Mutating a helical minibinder against a Uma2 family endonuclease

The target was a Uma2 family endonuclease from Fibrella.

Target sequence: METAVEQRVYTVEEYLTFEETAELRHEFVDGHLVDMAGESIVANMIALNLAVFFKATLRGQPYITLTHEVKLKVNEKRRYRYPDLMVVPATARRETHMVTEAVLVAEITSESTIETDTHSKLLEYSSLPSVQCYLIIAQTEPLVEAYIRRGDAWEYKPFRAVTDSVTIPALNLTLALTDLYEGIFQ

Starting binder sequence: MSRERRILERIRRELRDIFHEAFQILAFLRAHSKEFSDEEFAEELMEKIEDVLEEIMDAMEEVQKEIRRQ

Predicted structure:
Amino acid sequence: METAVEQRVYTVEEYLTFEETAELRHEFVDGHLVDMAGESIVANMIALNLAVFFKATLRGQPYITLTHEVKLKVNEKRRYRYPDLMVVPATARRETHMVTEAVLVAEITSESTIETDTHSKLLEYSSLPSVQCYLIIAQTEPLVEAYIRRGDAWEYKPFRAVTDSVTIPALNLTLALTDLYEGIFQ
Amino acid sequence: MSRERRILERIRRELRDIFHEAFQILAFLRAHSKEFSDEEFAEELMEKIEDVLEEIMDAMEEVQKEIRRQ
């Protein structure tokens, strides 16, 4: 007799094996595979602006800039994510498609992104000792919400003017919103 | 804007503030968890704070749904 199954639960081993050959990327959340939404042109442009900024400013320094096709192991048993952009130590342990640490994680939100999703990801990324900075970047207006680790606490600050700049102490650099949003709001 | 909408907006803002304060507690516990002689106590406390954070997020979502219905 067939029973209705609302959603299949995967083991981590099953997920990692499935993901090796999957045509589309899936995040892993408590045994569930979560489809990644298609990327908008605007989000793609913002991600490119970020990547160019980090590649240029971190040149010659021991960091790698990675975009949304690389997996971040947030929790060995429960959480695997594909952040829109990461800055990772060049010495970080890595596999072909996955890293286990990041210094900076950035997510570019869409109109469908809800506040609880960004707060859930804050709890996840902040649980990684390596993560020093989490940026939530809007694509519909100039807005960056920065969470910056300060010792045993986190500083939160929203930046809403294109003339604003976000200081990222862990990388010893400053991200100007005019650079981040270049070509976006004209 | 209706009075109900203004009340909901205030509640959402205050819930967000409470979320950030509770998150600071979790961040502090994570940074110092190895300093506890009773590691199980530290883990259980972090789990309880995580539960509080989830309840706050659930409440914020309920308020947001009601704002959208306005």

Every structure and binding outcome here was predicted by computer, and none was measured.

1. The binder mutations Arg16→Lys and Glu21→Asp made the design more likely to bind, by the model. On helix 1, Arg16 had formed a salt bridge with target Glu115. Lysine kept it, added another to target Glu145 and hydrogen-bonded to target Tyr156, while binder Met60 also settled against Glu115. Position 21 had no lasting contact either way, so the lysine's fit among acidic groups is a plausible explanation, though it was not tested alone. This variant became the parent sequence.

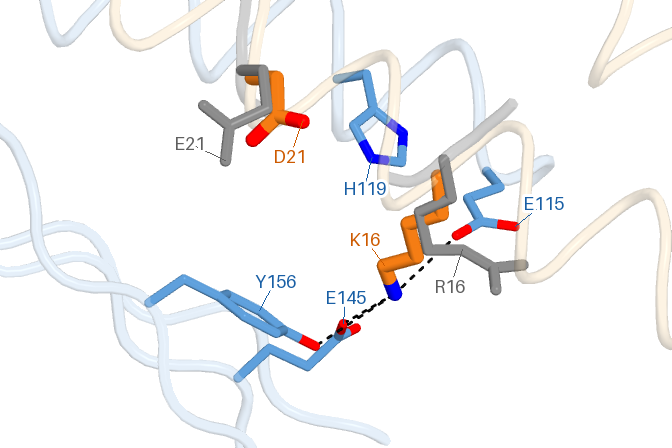
Arg16→Lys and Glu21→Asp, with old side chains in gray, new ones in orange, and target Glu115, His119, Glu145 and Tyr156 in blue. Here and below, any dashes link polar atoms that lie close in one sampled model; the description keeps to bonds found in a majority of the models.

2. Gln24→Asn, Ile25→Val and Met57→Ile together raised the predicted likelihood of binding. The shorter amide at 24 kept the hydrogen bond to the backbone of target Trp154, but rested against target Ala153 instead of the tryptophan. On helix 2, Ile57 covered target Thr116 and His119 as methionine had, and position 25 stayed out of the interface. Binder Lys16 gave up its salt bridge to target Glu115 and lay against target Tyr156. Less flexible side chains doing similar jobs may have helped. All three mutations joined the parent sequence.

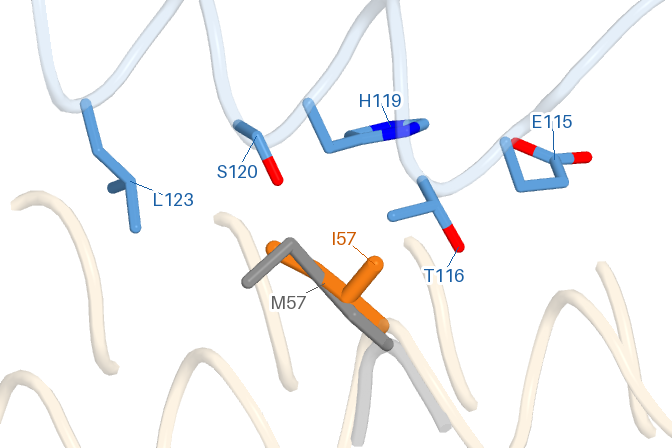
Met57→Ile beside target Thr116, His119 and Leu123.

3. With Phe19→Thr, Phe23→Trp and Ala31→Arg, the model found binding far less likely. In the parent sequence, both phenylalanines lay against target Leu122 and Leu123, with Phe19 also reaching His119 and Phe23 reaching Ser126 and Trp154. Binder Ala31 sat against target Asp152. The variant could not be placed reliably on the target, so lost hydrophobic contact at 19 and crowding at 23 or 31 are only guesses.

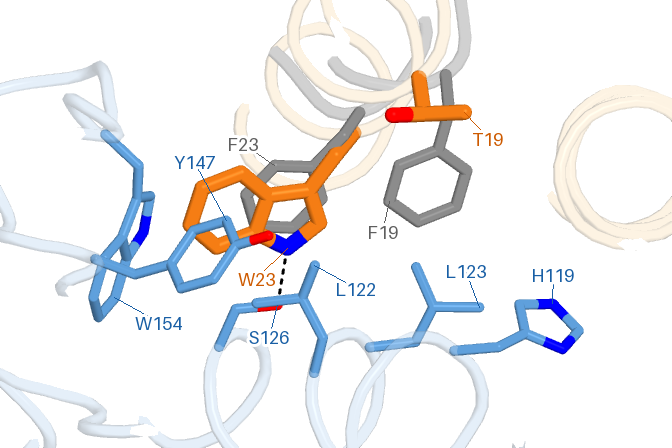
Phe19→Thr and Phe23→Trp with target His119, Leu122, Leu123 and Trp154.

4. Phe23→Ala and Asn24→Phe left the binder much less likely to bind, by the model. They removed the ring that had nestled among target Leu122, Leu123 and Trp154, along with the amide that bonded to the Trp154 backbone. No dependable bound structure emerged, which suggests that a ring one position along the helix could not make up for those losses.

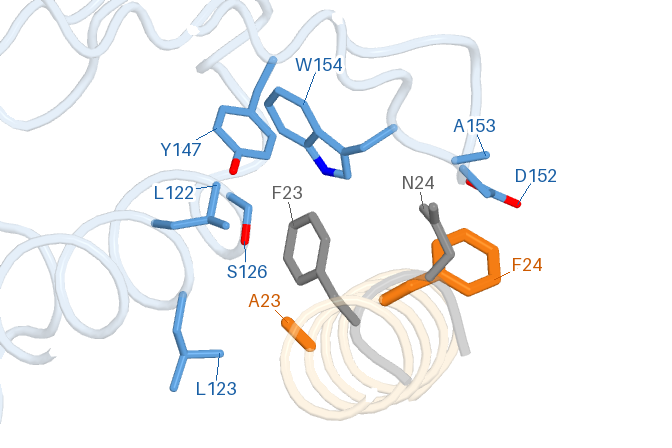
Phe23→Ala and Asn24→Phe near target Leu122, Leu123, Ala153 and Trp154.

5. Phe19→Leu with Ala27→Leu sharply lowered the modelled chance of binding. Leu19 still touched target His119 but fell short of Leu122 and Leu123. Binder Ala27 had only grazed target residues 152 to 154, whereas leucine pressed against Ala153 and Trp154. Hydrogen bonds from binder Phe28 and Arg30 to the target backbone disappeared, so the added bulk may have shifted helix 1.

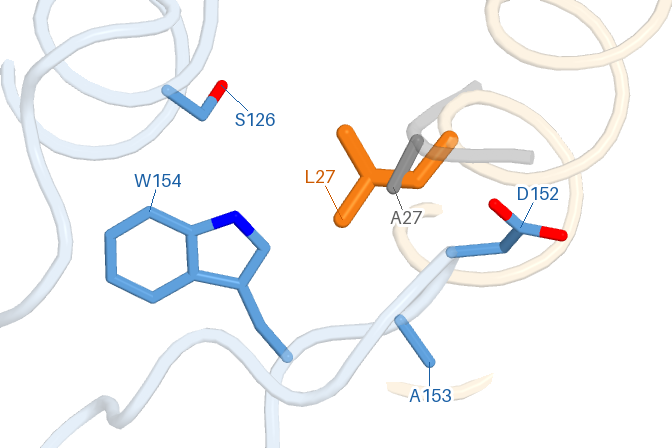
Ala27→Leu facing target Ser126, Asp152, Ala153 and Trp154.

6. The variant carrying His20→Leu and Leu26→Phe was less likely to bind, according to the model. Leu20 stayed against target Tyr147 and Tyr156 but could not reproduce histidine's hydrogen bond to Tyr147. Phe26 made fuller contact with target Leu123, while binder Phe19 lost its hold on that residue and Phe28 lost its backbone bond to target Asp152. New hydrogen bonds from binder Lys16 and Arg30 apparently did not compensate.

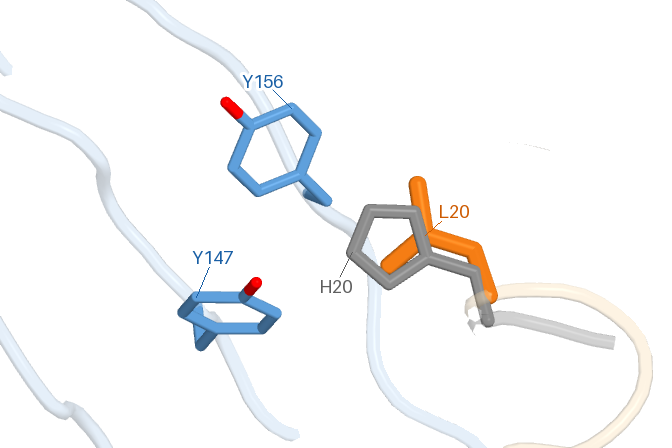
His20→Leu with target Tyr147 and Tyr156.

7. Ile57→Asn and Met60→His, both on helix 2, made predicted binding less likely. Asn57 retained target His119 but lost Thr116, and His60 kept none of methionine's contact with target Glu115 and His119. Binder Phe19 and Leu53 also came away from target Leu123. This face of helix 2 seems better served by nonpolar side chains.

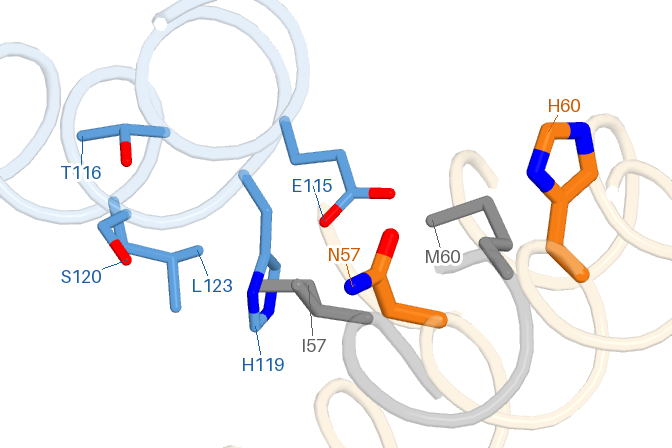
Ile57→Asn and Met60→His opposite target Glu115, Thr116 and His119.

8. Ile49→Val and Gln64→Ala gave a variant that the model judged more likely to bind. Position 49 had no persistent target contact, and position 64 only brushed target Glu115 before and after. Nearby, binder Glu61 gained a hydrogen bond to the backbone of target Thr116, while Lys16 lost its bond to target Tyr156. The contacts do not clearly explain the gain, although alanine's preference for helices could have contributed. Both mutations were carried into the parent sequence.

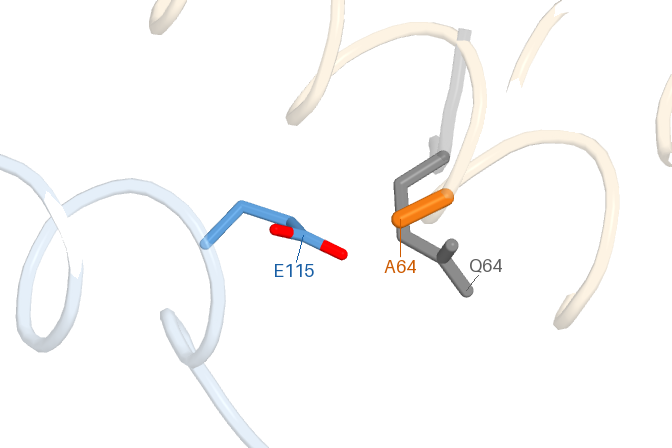
Gln64→Ala near target Glu115.

9. After Lys16→Phe and His32→Asn, the computed likelihood of binding fell. Phe16 still leaned on target Tyr156 but had no charge to pair with target Glu145, and binder His20 lost touch with target Tyr147. Asn32 preserved the hydrogen bond to target Asp152. The losses around position 16 probably outweighed a new salt bridge between binder Arg12 and target Glu115.

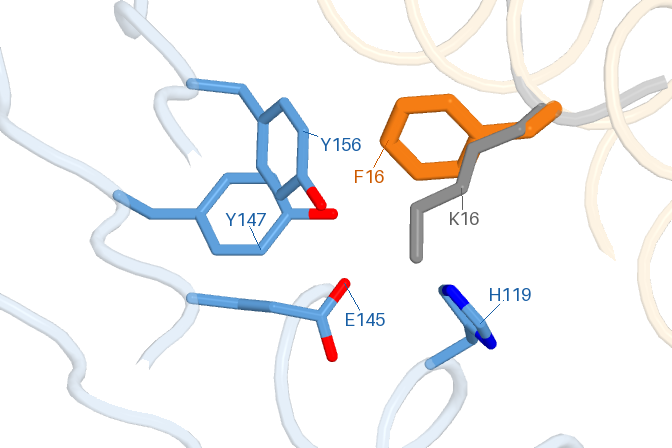
Lys16→Phe among target His119, Glu145, Tyr147 and Tyr156.

10. Leu26→Ala, Ile57→Ala and Glu61→Asp made binding far less likely in the model. Ala26 no longer reached target Leu123, and Ala57 lost target Thr116. Asp61 hydrogen-bonded to Thr116, but it lost the backbone bond to target Glu115 and put its negative charge near that acidic side chain. Binder Arg30 also lost its bonds to target Leu123 and Ser126. Thinner packing and charge repulsion may both have mattered.

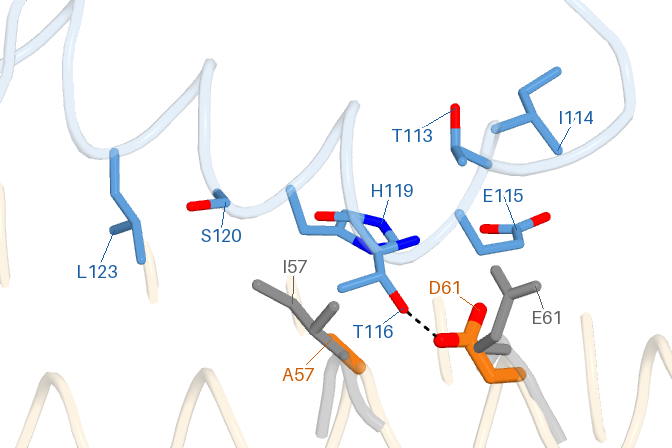
Ile57→Ala and Glu61→Asp alongside target Glu115, Thr116 and His119.

11. Combining Phe19→Met, Asn24→Asp and Met60→Ile caused a large drop in the predicted chance of binding. Met19 kept target His119 but lost Leu122. Asp24 lost the bond to the backbone of target Trp154, plausibly because a carboxylate cannot donate a hydrogen bond as an amide can. Ile60 made no lasting contact, and binder Phe28 detached from target Asp152, so the losses spanned both helices.

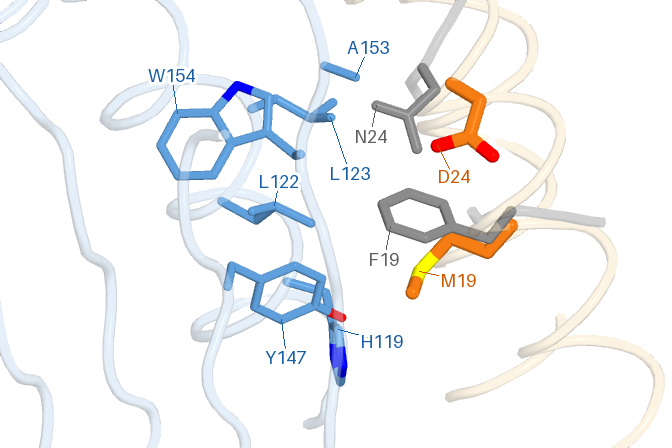
Phe19→Met and Asn24→Asp with target His119, Leu122, Ala153 and Trp154.

12. With Lys16→Val and Glu61→Met, the design was less likely to bind, by the model. Short, uncharged valine lost both the salt bridge to target Glu145 and the contact with target Tyr156. Met61 rested on target Thr116 but gave up glutamate's hydrogen bonds to the backbone there. Both sites appear to suit polar partners.

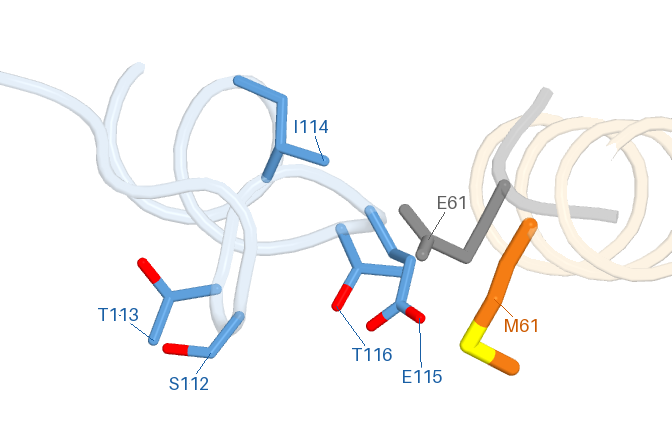
Glu61→Met beside target residues Ser112 to Thr116.

13. Ala27→His, Glu61→Tyr and Arg68→Asn were predicted to make binding much less likely. His27 actually added contacts, fitting against target residues 152 to 154 and hydrogen-bonding to Trp154 and the Gly151 backbone. Tyr61 lost the backbone bonds to target Glu115 and Thr116, binder Met60 slipped off Glu115, and position 68 remained clear of the target. Extra contacts in one place evidently did not guarantee a better design.

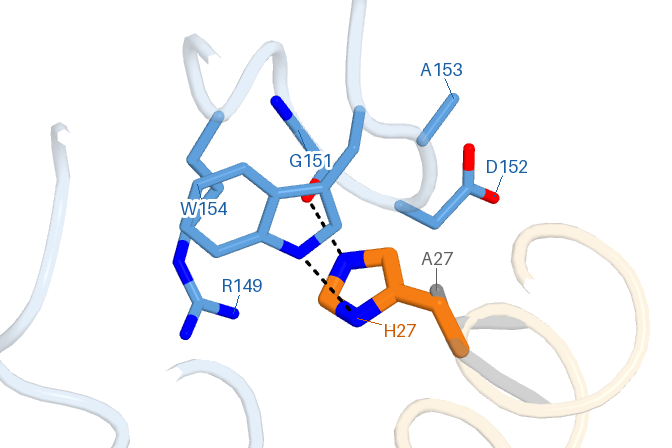
Ala27→His with target Gly151, Asp152, Ala153 and Trp154.

14. Phe23→Met and Arg68→His reduced the modelled likelihood of binding. Methionine kept target Leu122 and Trp154 and reached Tyr147, but let go of Leu123 and Ser126. Binder Phe28 and Arg30 lost their bonds to the target backbone, while position 68 again made no stable contact. A flexible chain probably filled the site at 23 less well than a flat ring.

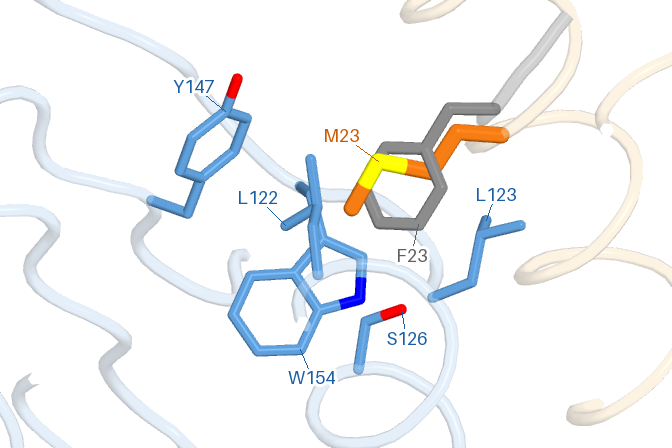
Phe23→Met among target Leu122, Leu123, Ser126, Tyr147 and Trp154.

15. For Ala27→Pro, Ile57→Thr and Met60→Leu, the model rated binding far less likely. Pro27 touched target Asp152, but proline lacks a backbone NH and may have distorted helix 1, where Lys16, Phe28 and Arg30 all lost contacts. Thr57 hydrogen-bonded to target His119 and traded Thr116 for Glu115, while Leu60 no longer reached His119.

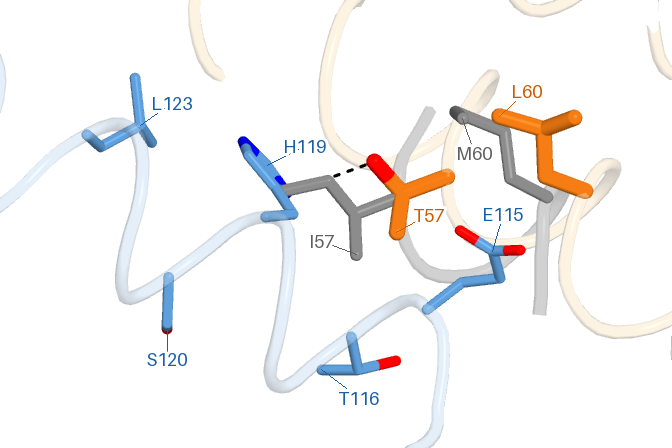
Ile57→Thr and Met60→Leu facing target Glu115, Thr116 and His119.

16. Ala27→His paired with Phe28→Met was less likely to bind, by the model. His27 again bonded to target Gly151 and Trp154, and this time also touched Arg149. Met28 only skimmed target Asp152, losing the backbone-to-backbone hydrogen bond, and binder Ala31 lost Asp152 too. The histidine may have wedged this part of the target away, though its effect cannot be separated from the loss of the ring at 28.

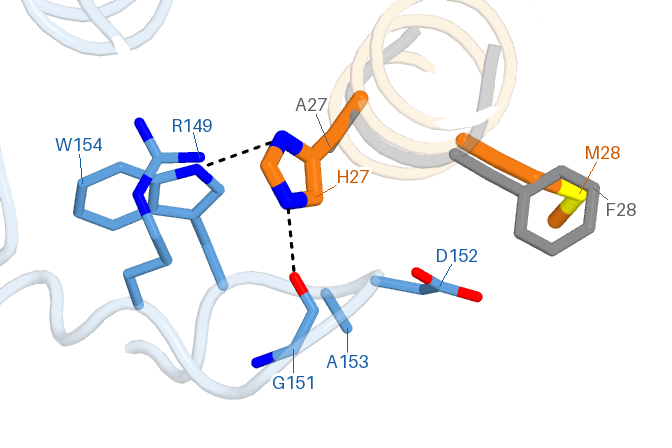
Ala27→His and Phe28→Met near target Arg149, Gly151, Asp152 and Trp154.

17. Arg12→Pro, Asn24→Gln and Phe28→Lys lowered the predicted chance of binding. Gln24 restored the starting residue and still bonded to the backbone of target Trp154. Lys28 kept the backbone bond to target Asp152 but lost the ring's packing there. Pro12 removed only a faint contact with target Glu115, yet it could have disturbed the helix. Binder Lys16 also left target Tyr156, and Glu61 lost its bond to target Thr116.

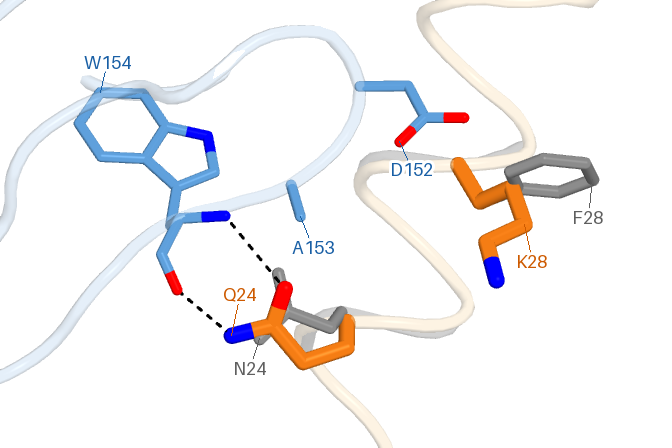
Asn24→Gln and Phe28→Lys beside target Asp152, Ala153 and Trp154.

18. Leu26→Glu and Ala27→Gly produced a variant far less likely to bind in the model. Contacts at both positions were light before and after, but binder Asn24 lost target Ala153, and Arg30 lost its hydrogen bonds to target Leu123 and Ser126. A charge beside the hydrophobic Leu123 and a helix-loosening glycine are both plausible causes.

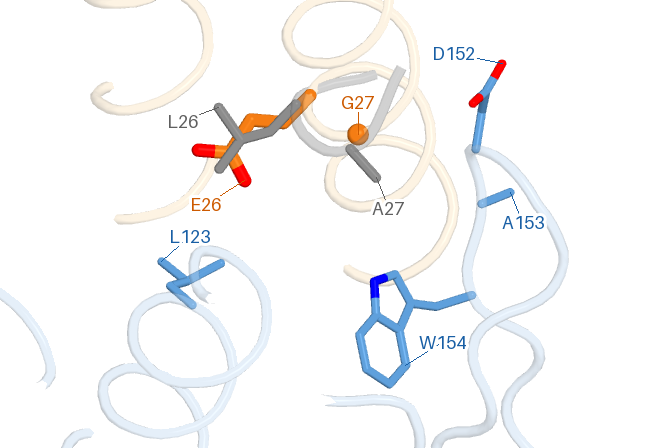
Leu26→Glu and Ala27→Gly with target Leu123, Asp152, Ala153 and Trp154.

The best design was variant 8, which the model found far more likely to bind than the starting sequence. It carried Arg16→Lys, Glu21→Asp, Gln24→Asn, Ile25→Val, Ile49→Val, Met57→Ile and Gln64→Ala.

Final binder sequence: MSRERRILERIRRELKDIFHDAFNVLAFLRAHSKEFSDEEFAEELMEKVEDVLEEIIDAMEEVAKEIRRQ

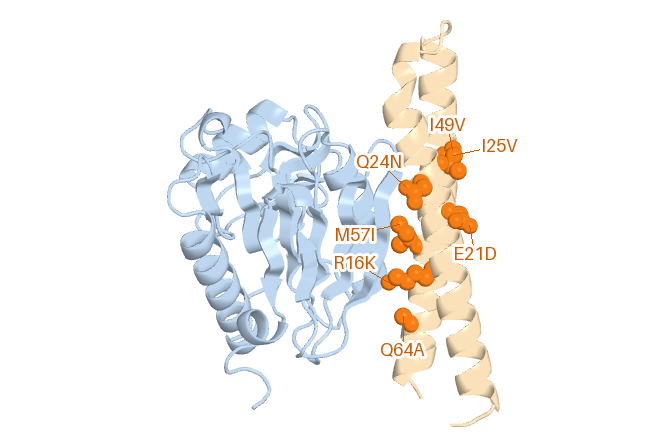
The final complex, with the target in pale blue, the binder in pale orange and side chains that differ from the start as orange spheres.

Because every variant combined mutations, the preferences at single positions are inferences. On binder helix 1, the predictions favored phenylalanines at 19 and 23 against the target surface formed by His119, Leu122, Leu123 and Trp154. Around that core they favored well-matched polar groups: Lys16 for target Glu145, His20 for target Tyr147, an amide at 24 for the backbone of target Trp154, and Arg30 for target Ser126 and the Leu123 backbone. Binder Phe28, Ala31 and a hydrogen-bonding residue at 32 held target Asp152. Position 27 did best as alanine, since every variant with a larger residue, proline or glycine there fared worse.

On helix 2, the predictions favored nonpolar Leu53, Ile57 and Met60 along the target helix, with Glu61 bonding to the backbone of target Glu115 and Thr116. They disfavored variants that replaced the core phenylalanines, removed the charge at 16 or 61, made 57 small or polar, or put helix breakers into helix 1, even when those variants gained new contacts.